Researcher: The target is the omega subunit of DNA-directed RNA polymerase from Bacillota.

Target sequence: MGKQQPSVDQIIEEIGGSRYTLVIAAAKRARKITEGEPAMAKPLSNKPVLIALQEIADGKVKWEEPKTGIK

Starting minibinder: SPPTPEIVVSIPALGGGGREALRRALGPFFSPEQIDEILAEARRLAAAAELSAFDRELTDKAGREVTVFTLVVRGEDPNGEPRLLIAFIISP

Backbone model:
Amino acid sequence: MGKQQPSVDQIIEEIGGSRYTLVIAAAKRARKITEGEPAMAKPLSNKPVLIALQEIADGKVKWEEPKTGIK
Amino acid sequence: SPPTPEIVVSIPALGGGGREALRRALGPFFSPEQIDEILAEARRLAAAAELSAFDRELTDKAGREVTVFTLVVRGEDPNGEPRLLIAFIISP
Repeated sequence: MGKQQPSVDQIIEEIGGSRYTLVIAAAKRARKITEGEPAMAKPLSNKPVLIALQEIADGKVKWEEPKTGIK
Repeated sequence: SPPTPEIVVSIPALGGGGREALRRALGPFFSPEQIDEILAEARRLAAAAELSAFDRELTDKAGREVTVFTLVVRGEDPNGEPRLLIAFIISP
């Protein structure tokens, strides 16, 4: 088997929640990376949102359920 | 000044309703034309992949040069209708 990045479904299975929760978690972490926080993973990309997804897939990001409602 | 928080929207994958939702969410920062270009790119990429990311360098309404980092994920509403989950991070 070749190497693969984890799929969205695999990430959600590991962290729980929904695709919506994953997007919020990735966005919150990506914002911190754009503000200068060091990445906690060796990413396959230099795009902050993809770095954040890799960190979440690696189990390195703590996140909380969002409040109800989307603004 | 405080940083702009991340912006997350859920829009129908098809139809015109997503344009209005994005214009409400991004309108404080960008023109309708800029928002339409972002939406068009998000839809084009989401047609080809479950997950896509792209960035754009834009000048916002205040004249600031910013980078908009965008994540697009395909999803569904509770009735199985296709949606796009889109996050924007606006960074100076």

Modeller: Every structure here, and every verdict on whether binding rises, falls or holds, is computed rather than measured.

Researcher: Is the binder swap L51E a predicted gain, loss or neutral change?

Modeller: A loss. The binder's second-strand L51 rests against target V8 and L53, whereas glutamate meets V49 in a different pose. A charge probably suits that greasy patch poorly in this design.

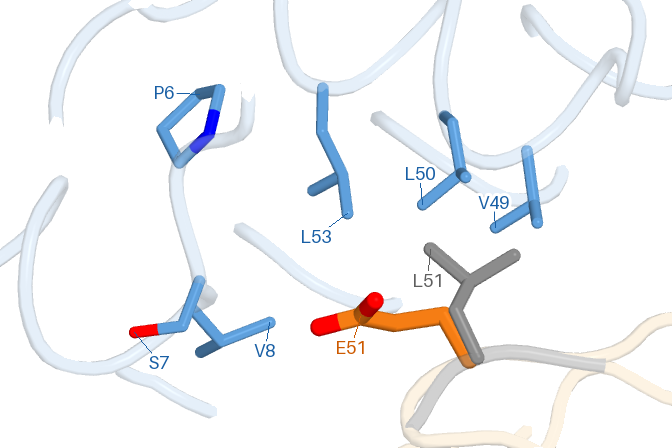
L51E near target V8, V49 and L53, with the old binder overlaid on the new pose (old side chain gray, new orange, target blue). These views use one predicted model apiece and draw its polar contacts as dashes; the discussion ignores those that don't recur across predictions.

Researcher: Is L45A with L51E predicted to bind more strongly than the parent sequence?

Modeller: No, more weakly. Helical position 45 has no steady target contact either way. E51 only grazes target S7, V8 and L53, the pose shifts, and binder E50 loses its salt bridge to target R19.

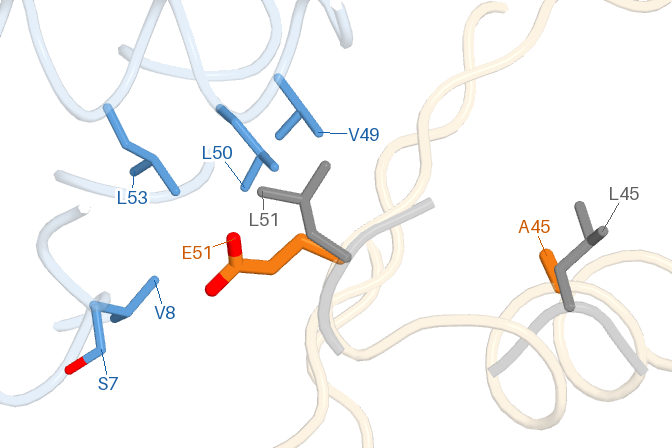
L51E and L45A near target S7, V8 and L53, with the old binder overlaid on the new pose.

Researcher: Should E50Q with R74Y bind worse?

Modeller: Yes, it is predicted to, and no reliable pose emerges. In the parent sequence, target R19 pairs with loop residue E50 and hydrogen-bonds to the backbone of third-strand R74. Removing E50's charge may hurt, but the swaps aren't separated.

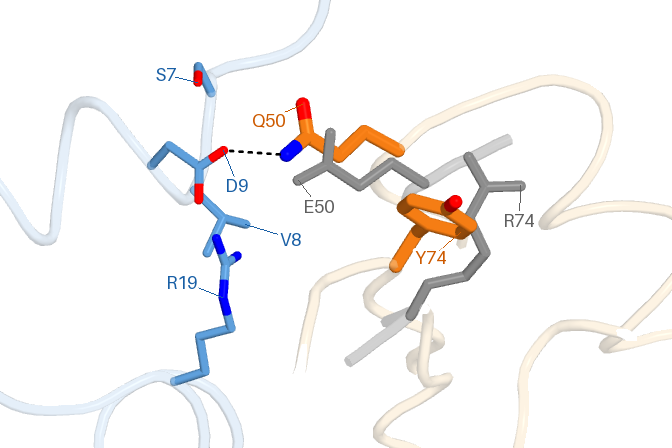
E50Q and R74Y near target V8, D9 and R19.

Researcher: Is predicted binding diminished with L71E and I86Y?

Modeller: Yes, greatly, and the placement is uncertain. Third-strand L71 lies against target V23, V49 and L53, while I86 has no steady contact. Burying a charge among those hydrophobic residues is a plausible cause.

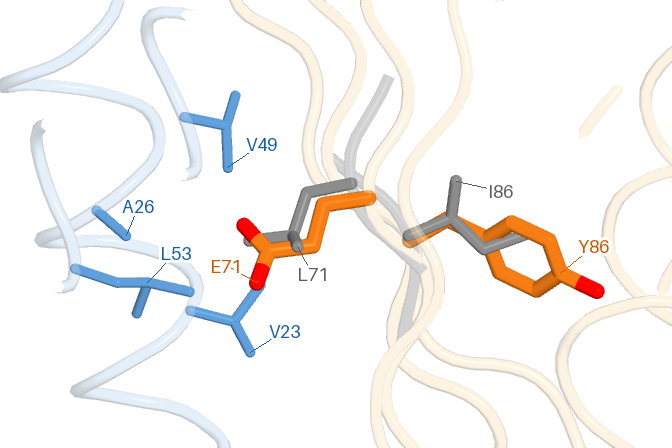
L71E and I86Y near target V23, V49 and L53.

Researcher: How would you label L71Y with V73L?

Modeller: A large predicted loss, without a trustworthy pose. Binder L71 and V73 both touch target V23, so enlarging them together may crowd that helix.

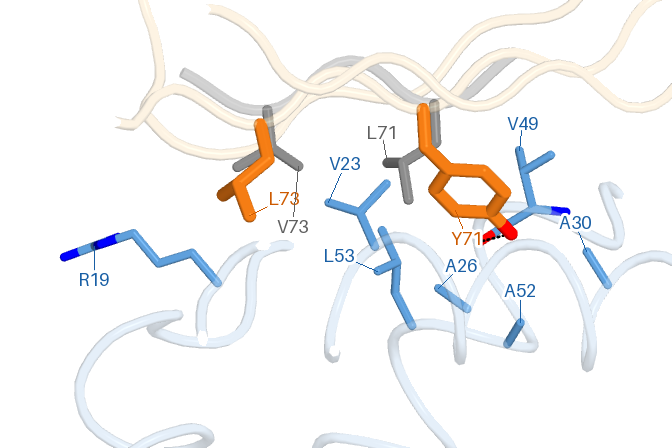
L71Y and V73L near target V23, V49 and L53.

Researcher: Does G75D make a stronger binder?

Modeller: No, it is predicted to be about equivalent. Third-strand G75 skims target R19, and aspartate lies against it without forming a salt bridge. The parent sequence stays.

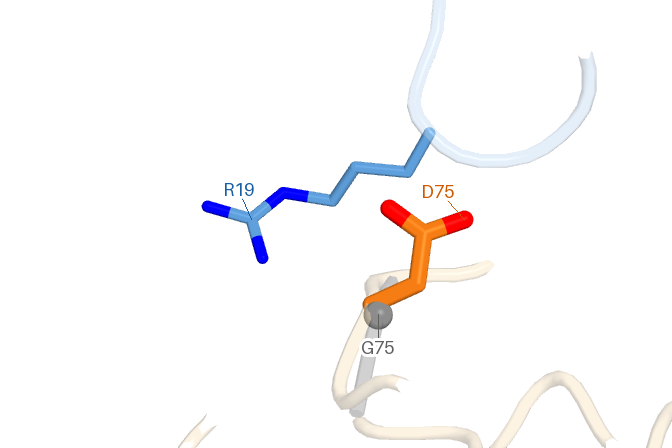
G75D beside target R19.

Researcher: Is the mutant with L51E and F69T expected to bind worse?

Modeller: Yes, worse, with no dependable pose. It replaces both the leucine on target V8 and L53 and the third-strand ring on target T34 and P48. Less nonpolar contact may explain it.

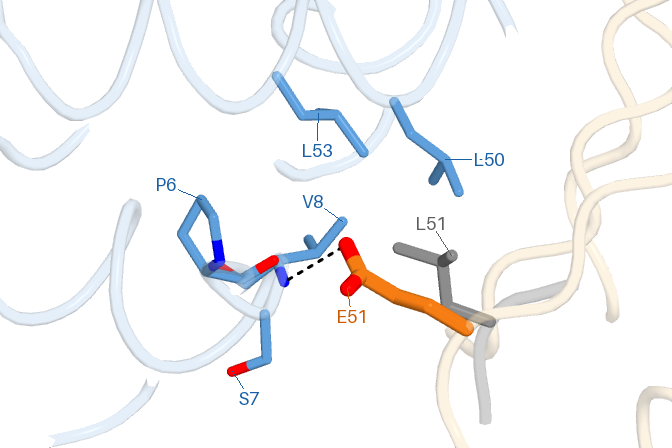
L51E near target V8, L50 and L53.

Researcher: Do L71F and V73W diminish binding?

Modeller: Yes, the predicted drop is large, and the binder cannot be placed with confidence. Aromatic rings replace the aliphatic pair on target V23, again suggesting limited room.

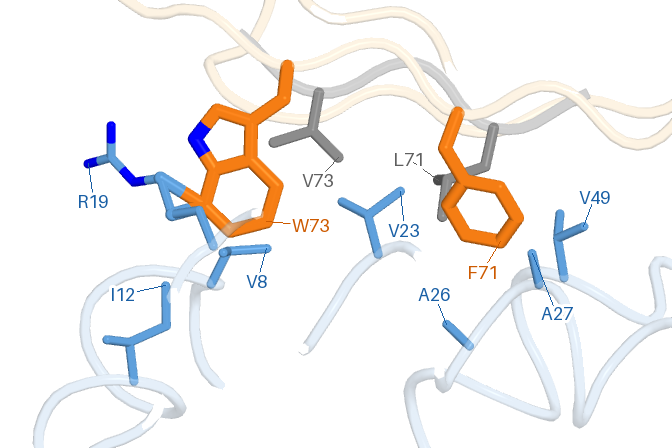
L71F and V73W near target V8, V23 and V49.

Researcher: Gain, loss or neutral for L71I with S91A?

Modeller: A predicted loss. Isoleucine keeps target V49 but trades V23 and L53 for A26 and A27, while position 91 still brushes target T34. Binder E6 also loses its salt bridge to target K28. Side-chain shape may matter at 71, though S91A could contribute.

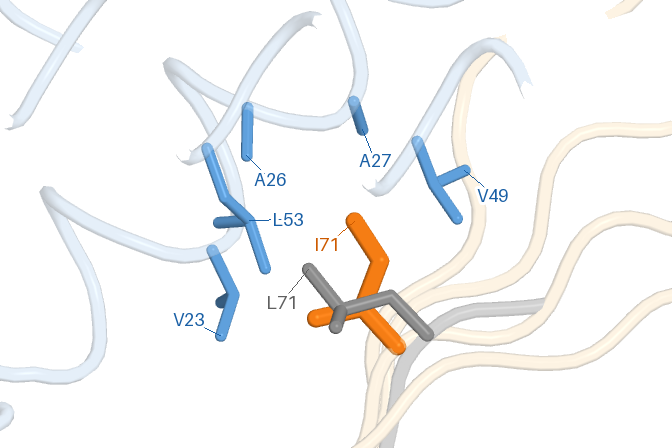
L71I near target A26, A27 and V49.

Researcher: Is E50D stronger than the parent sequence?

Modeller: Yes, stronger in the prediction. Binder E50 touches target V8 and pairs with R19, but sits close to the like-charged target D9. The shorter aspartate keeps only the salt bridge, probably easing repulsion. This mutant becomes the parent sequence.

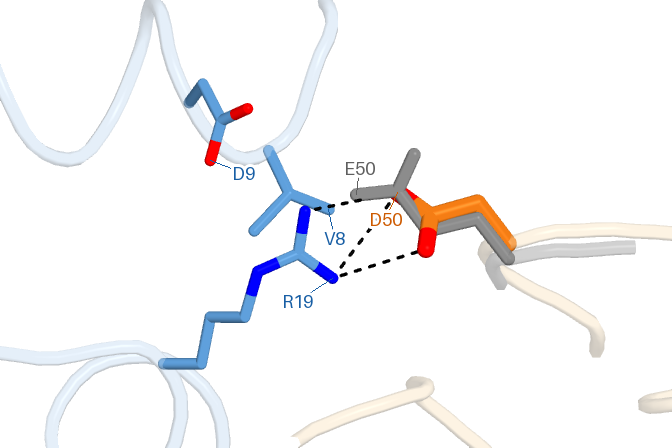
E50D near target V8, D9 and R19.

Researcher: Will F69L with R74F bind worse?

Modeller: Yes, far worse by prediction. L69 still meets target T34 and P48, and F74 keeps the backbone bond to target R19. Elsewhere, binder E6 and D55 lose salt bridges to target K28 and K47, and L71 leaves target L53. The local contacts don't explain this.

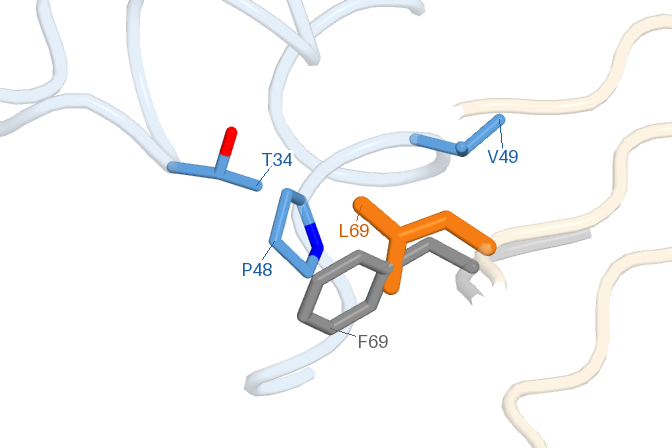
F69L near target T34, P48 and V49.

Researcher: Is binding diminished by R74D alone?

Modeller: Yes, predicted binding falls. The backbone bond to target R19 survives, but binder D50 loses its salt bridge to that residue, and binder V8 leaves target I24. The side chain at 74 may influence the fit indirectly.

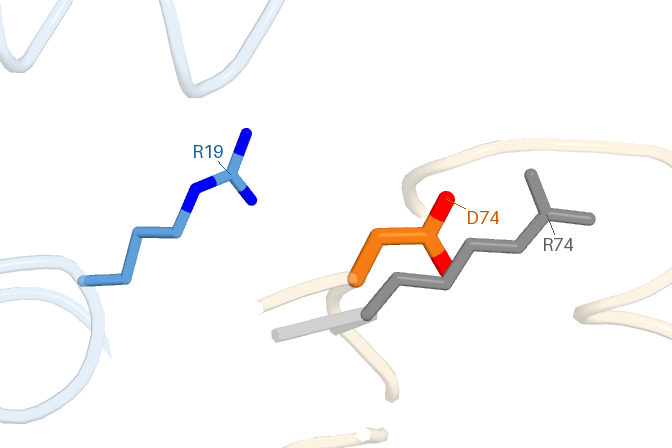
R74D beside target R19.

Researcher: What label does E6Y with D50E get?

Modeller: A predicted loss. On the first strand, tyrosine lies against target A27, K28 and R31 but cannot form E6's salt bridges to the latter two. E50 also brings its charge back near target D9. Both probably cost something.

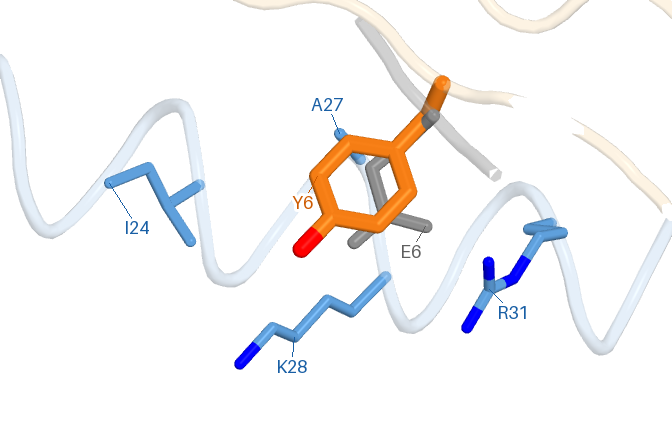
E6Y near target A27, K28 and R31.

Researcher: Does R74Q with L85V give a stronger binder?

Modeller: No, a weaker one is predicted. Q74 retains the backbone bond to target R19. On the fourth strand, the shorter V85 keeps target Y20 and V23 but no longer reaches R19, while binder S10 picks up Y20. Either swap could be responsible.

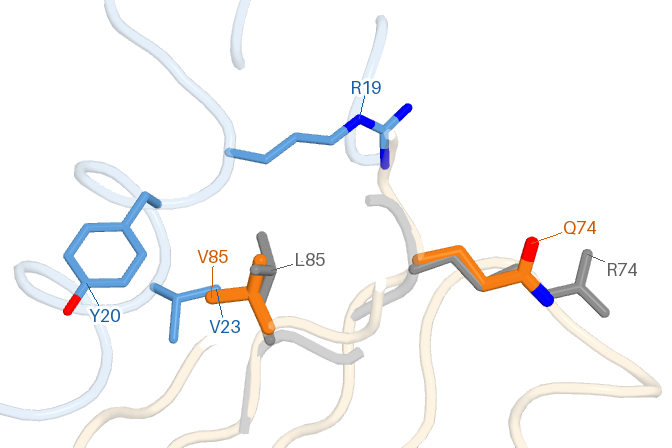
L85V and R74Q near target R19, Y20 and V23.

Researcher: Is P5R with G18A going to bind worse?

Modeller: No, it is predicted to bind better. Binder P5 grazes target R31, and neither R5 nor helical A18 makes steady contact. However, binder T4 now settles against target R31 and E35, with a backbone hydrogen bond to R31. Losing proline may free that segment, or alanine may steady its helix. Both swaps enter the parent sequence.

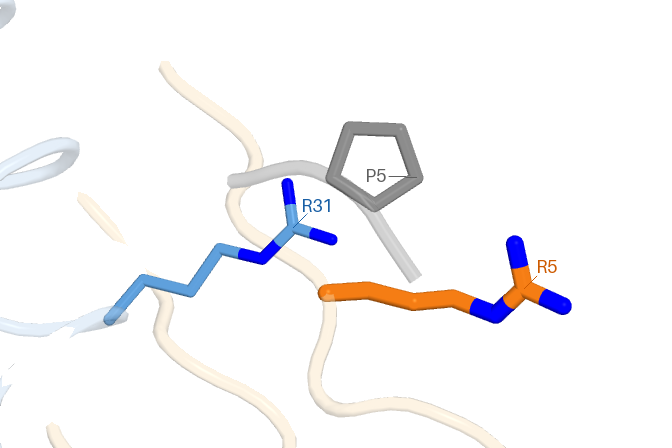
P5R near target R31.

Researcher: Do E6D and F69E diminish binding?

Modeller: No, predicted binding is about the same. D6 forms a salt bridge with target R31 in place of E6's with K28. E69 keeps phenylalanine's contact with target P48 and hydrogen-bonds to T34, so this site seems to accept a polar group. Neither swap is kept.

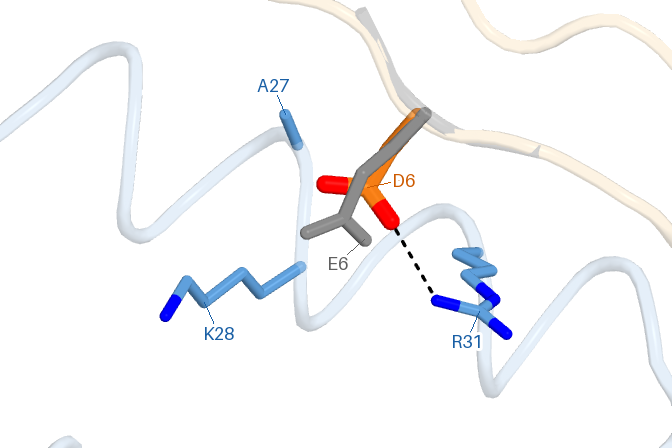
E6D near target A27, K28 and R31.

Researcher: And L51E with F69E: gain, loss or neutral?

Modeller: A predicted gain, and both are kept. E51 gives up target L53, lies against S7 and V8, and hydrogen-bonds to V8's backbone. E69 leaves target T34 for P48 and V49, bonding to V49's backbone. These bonds may outweigh what goes: binder D50's bridge to target R19, L71's contact with L53 and V73's with V23. Earlier mutants with L51E fared worse, so its effect seems to depend on F69E or the swaps adopted since.

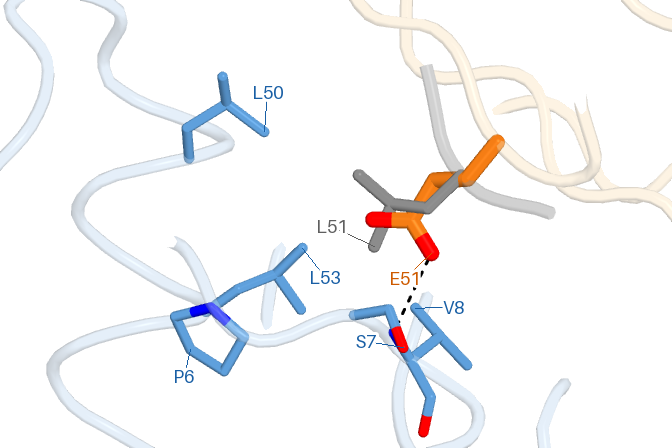
L51E near target S7, V8 and L53.

Researcher: Which design is best overall?

Modeller: That last mutant, carrying P5R, G18A, E50D, L51E and F69E. It has a confidently modelled interface and is predicted to bind far better than the start.

Final sequence: SPPTREIVVSIPALGGGAREALRRALGPFFSPEQIDEILAEARRLAAAADESAFDRELTDKAGREVTVETLVVRGEDPNGEPRLLIAFIISP

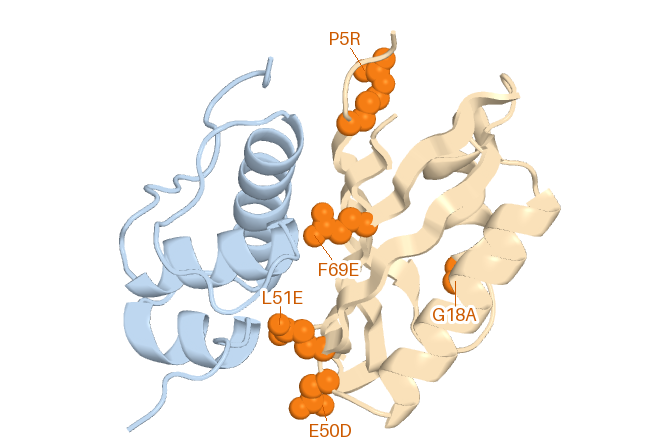
The final complex, with the target pale blue, the binder pale orange and side chains that differ from the start as orange spheres.

Researcher: What does this target want from a binder?

Modeller: The predictions favor a sheet that lays aliphatic side chains on the target's helices. Binder V8 covers target Y20, V23 and I24, L71 meets V49, V73 meets target V8, and L85 meets R19 and Y20. Binder A53 and I89 add contacts with target L50 and A30.

Around that core, they favor acids: binder E6 facing target K28 and R31, D55 facing K47, and glutamates together at 51 and 69 bonding to the target backbone at V8 and V49. Binder T4 extends the interface to target R31 and E35. At 50, aspartate is preferred to glutamate, although its salt bridge is absent from the final model.

They argue against a long acid near target D9, L51E on its own in the starting design, and aspartate at 74. Every mutant that replaces R74 or L71 fares worse, especially those with charge at 71 or added bulk at 71 and 73, though most of that evidence comes from paired swaps.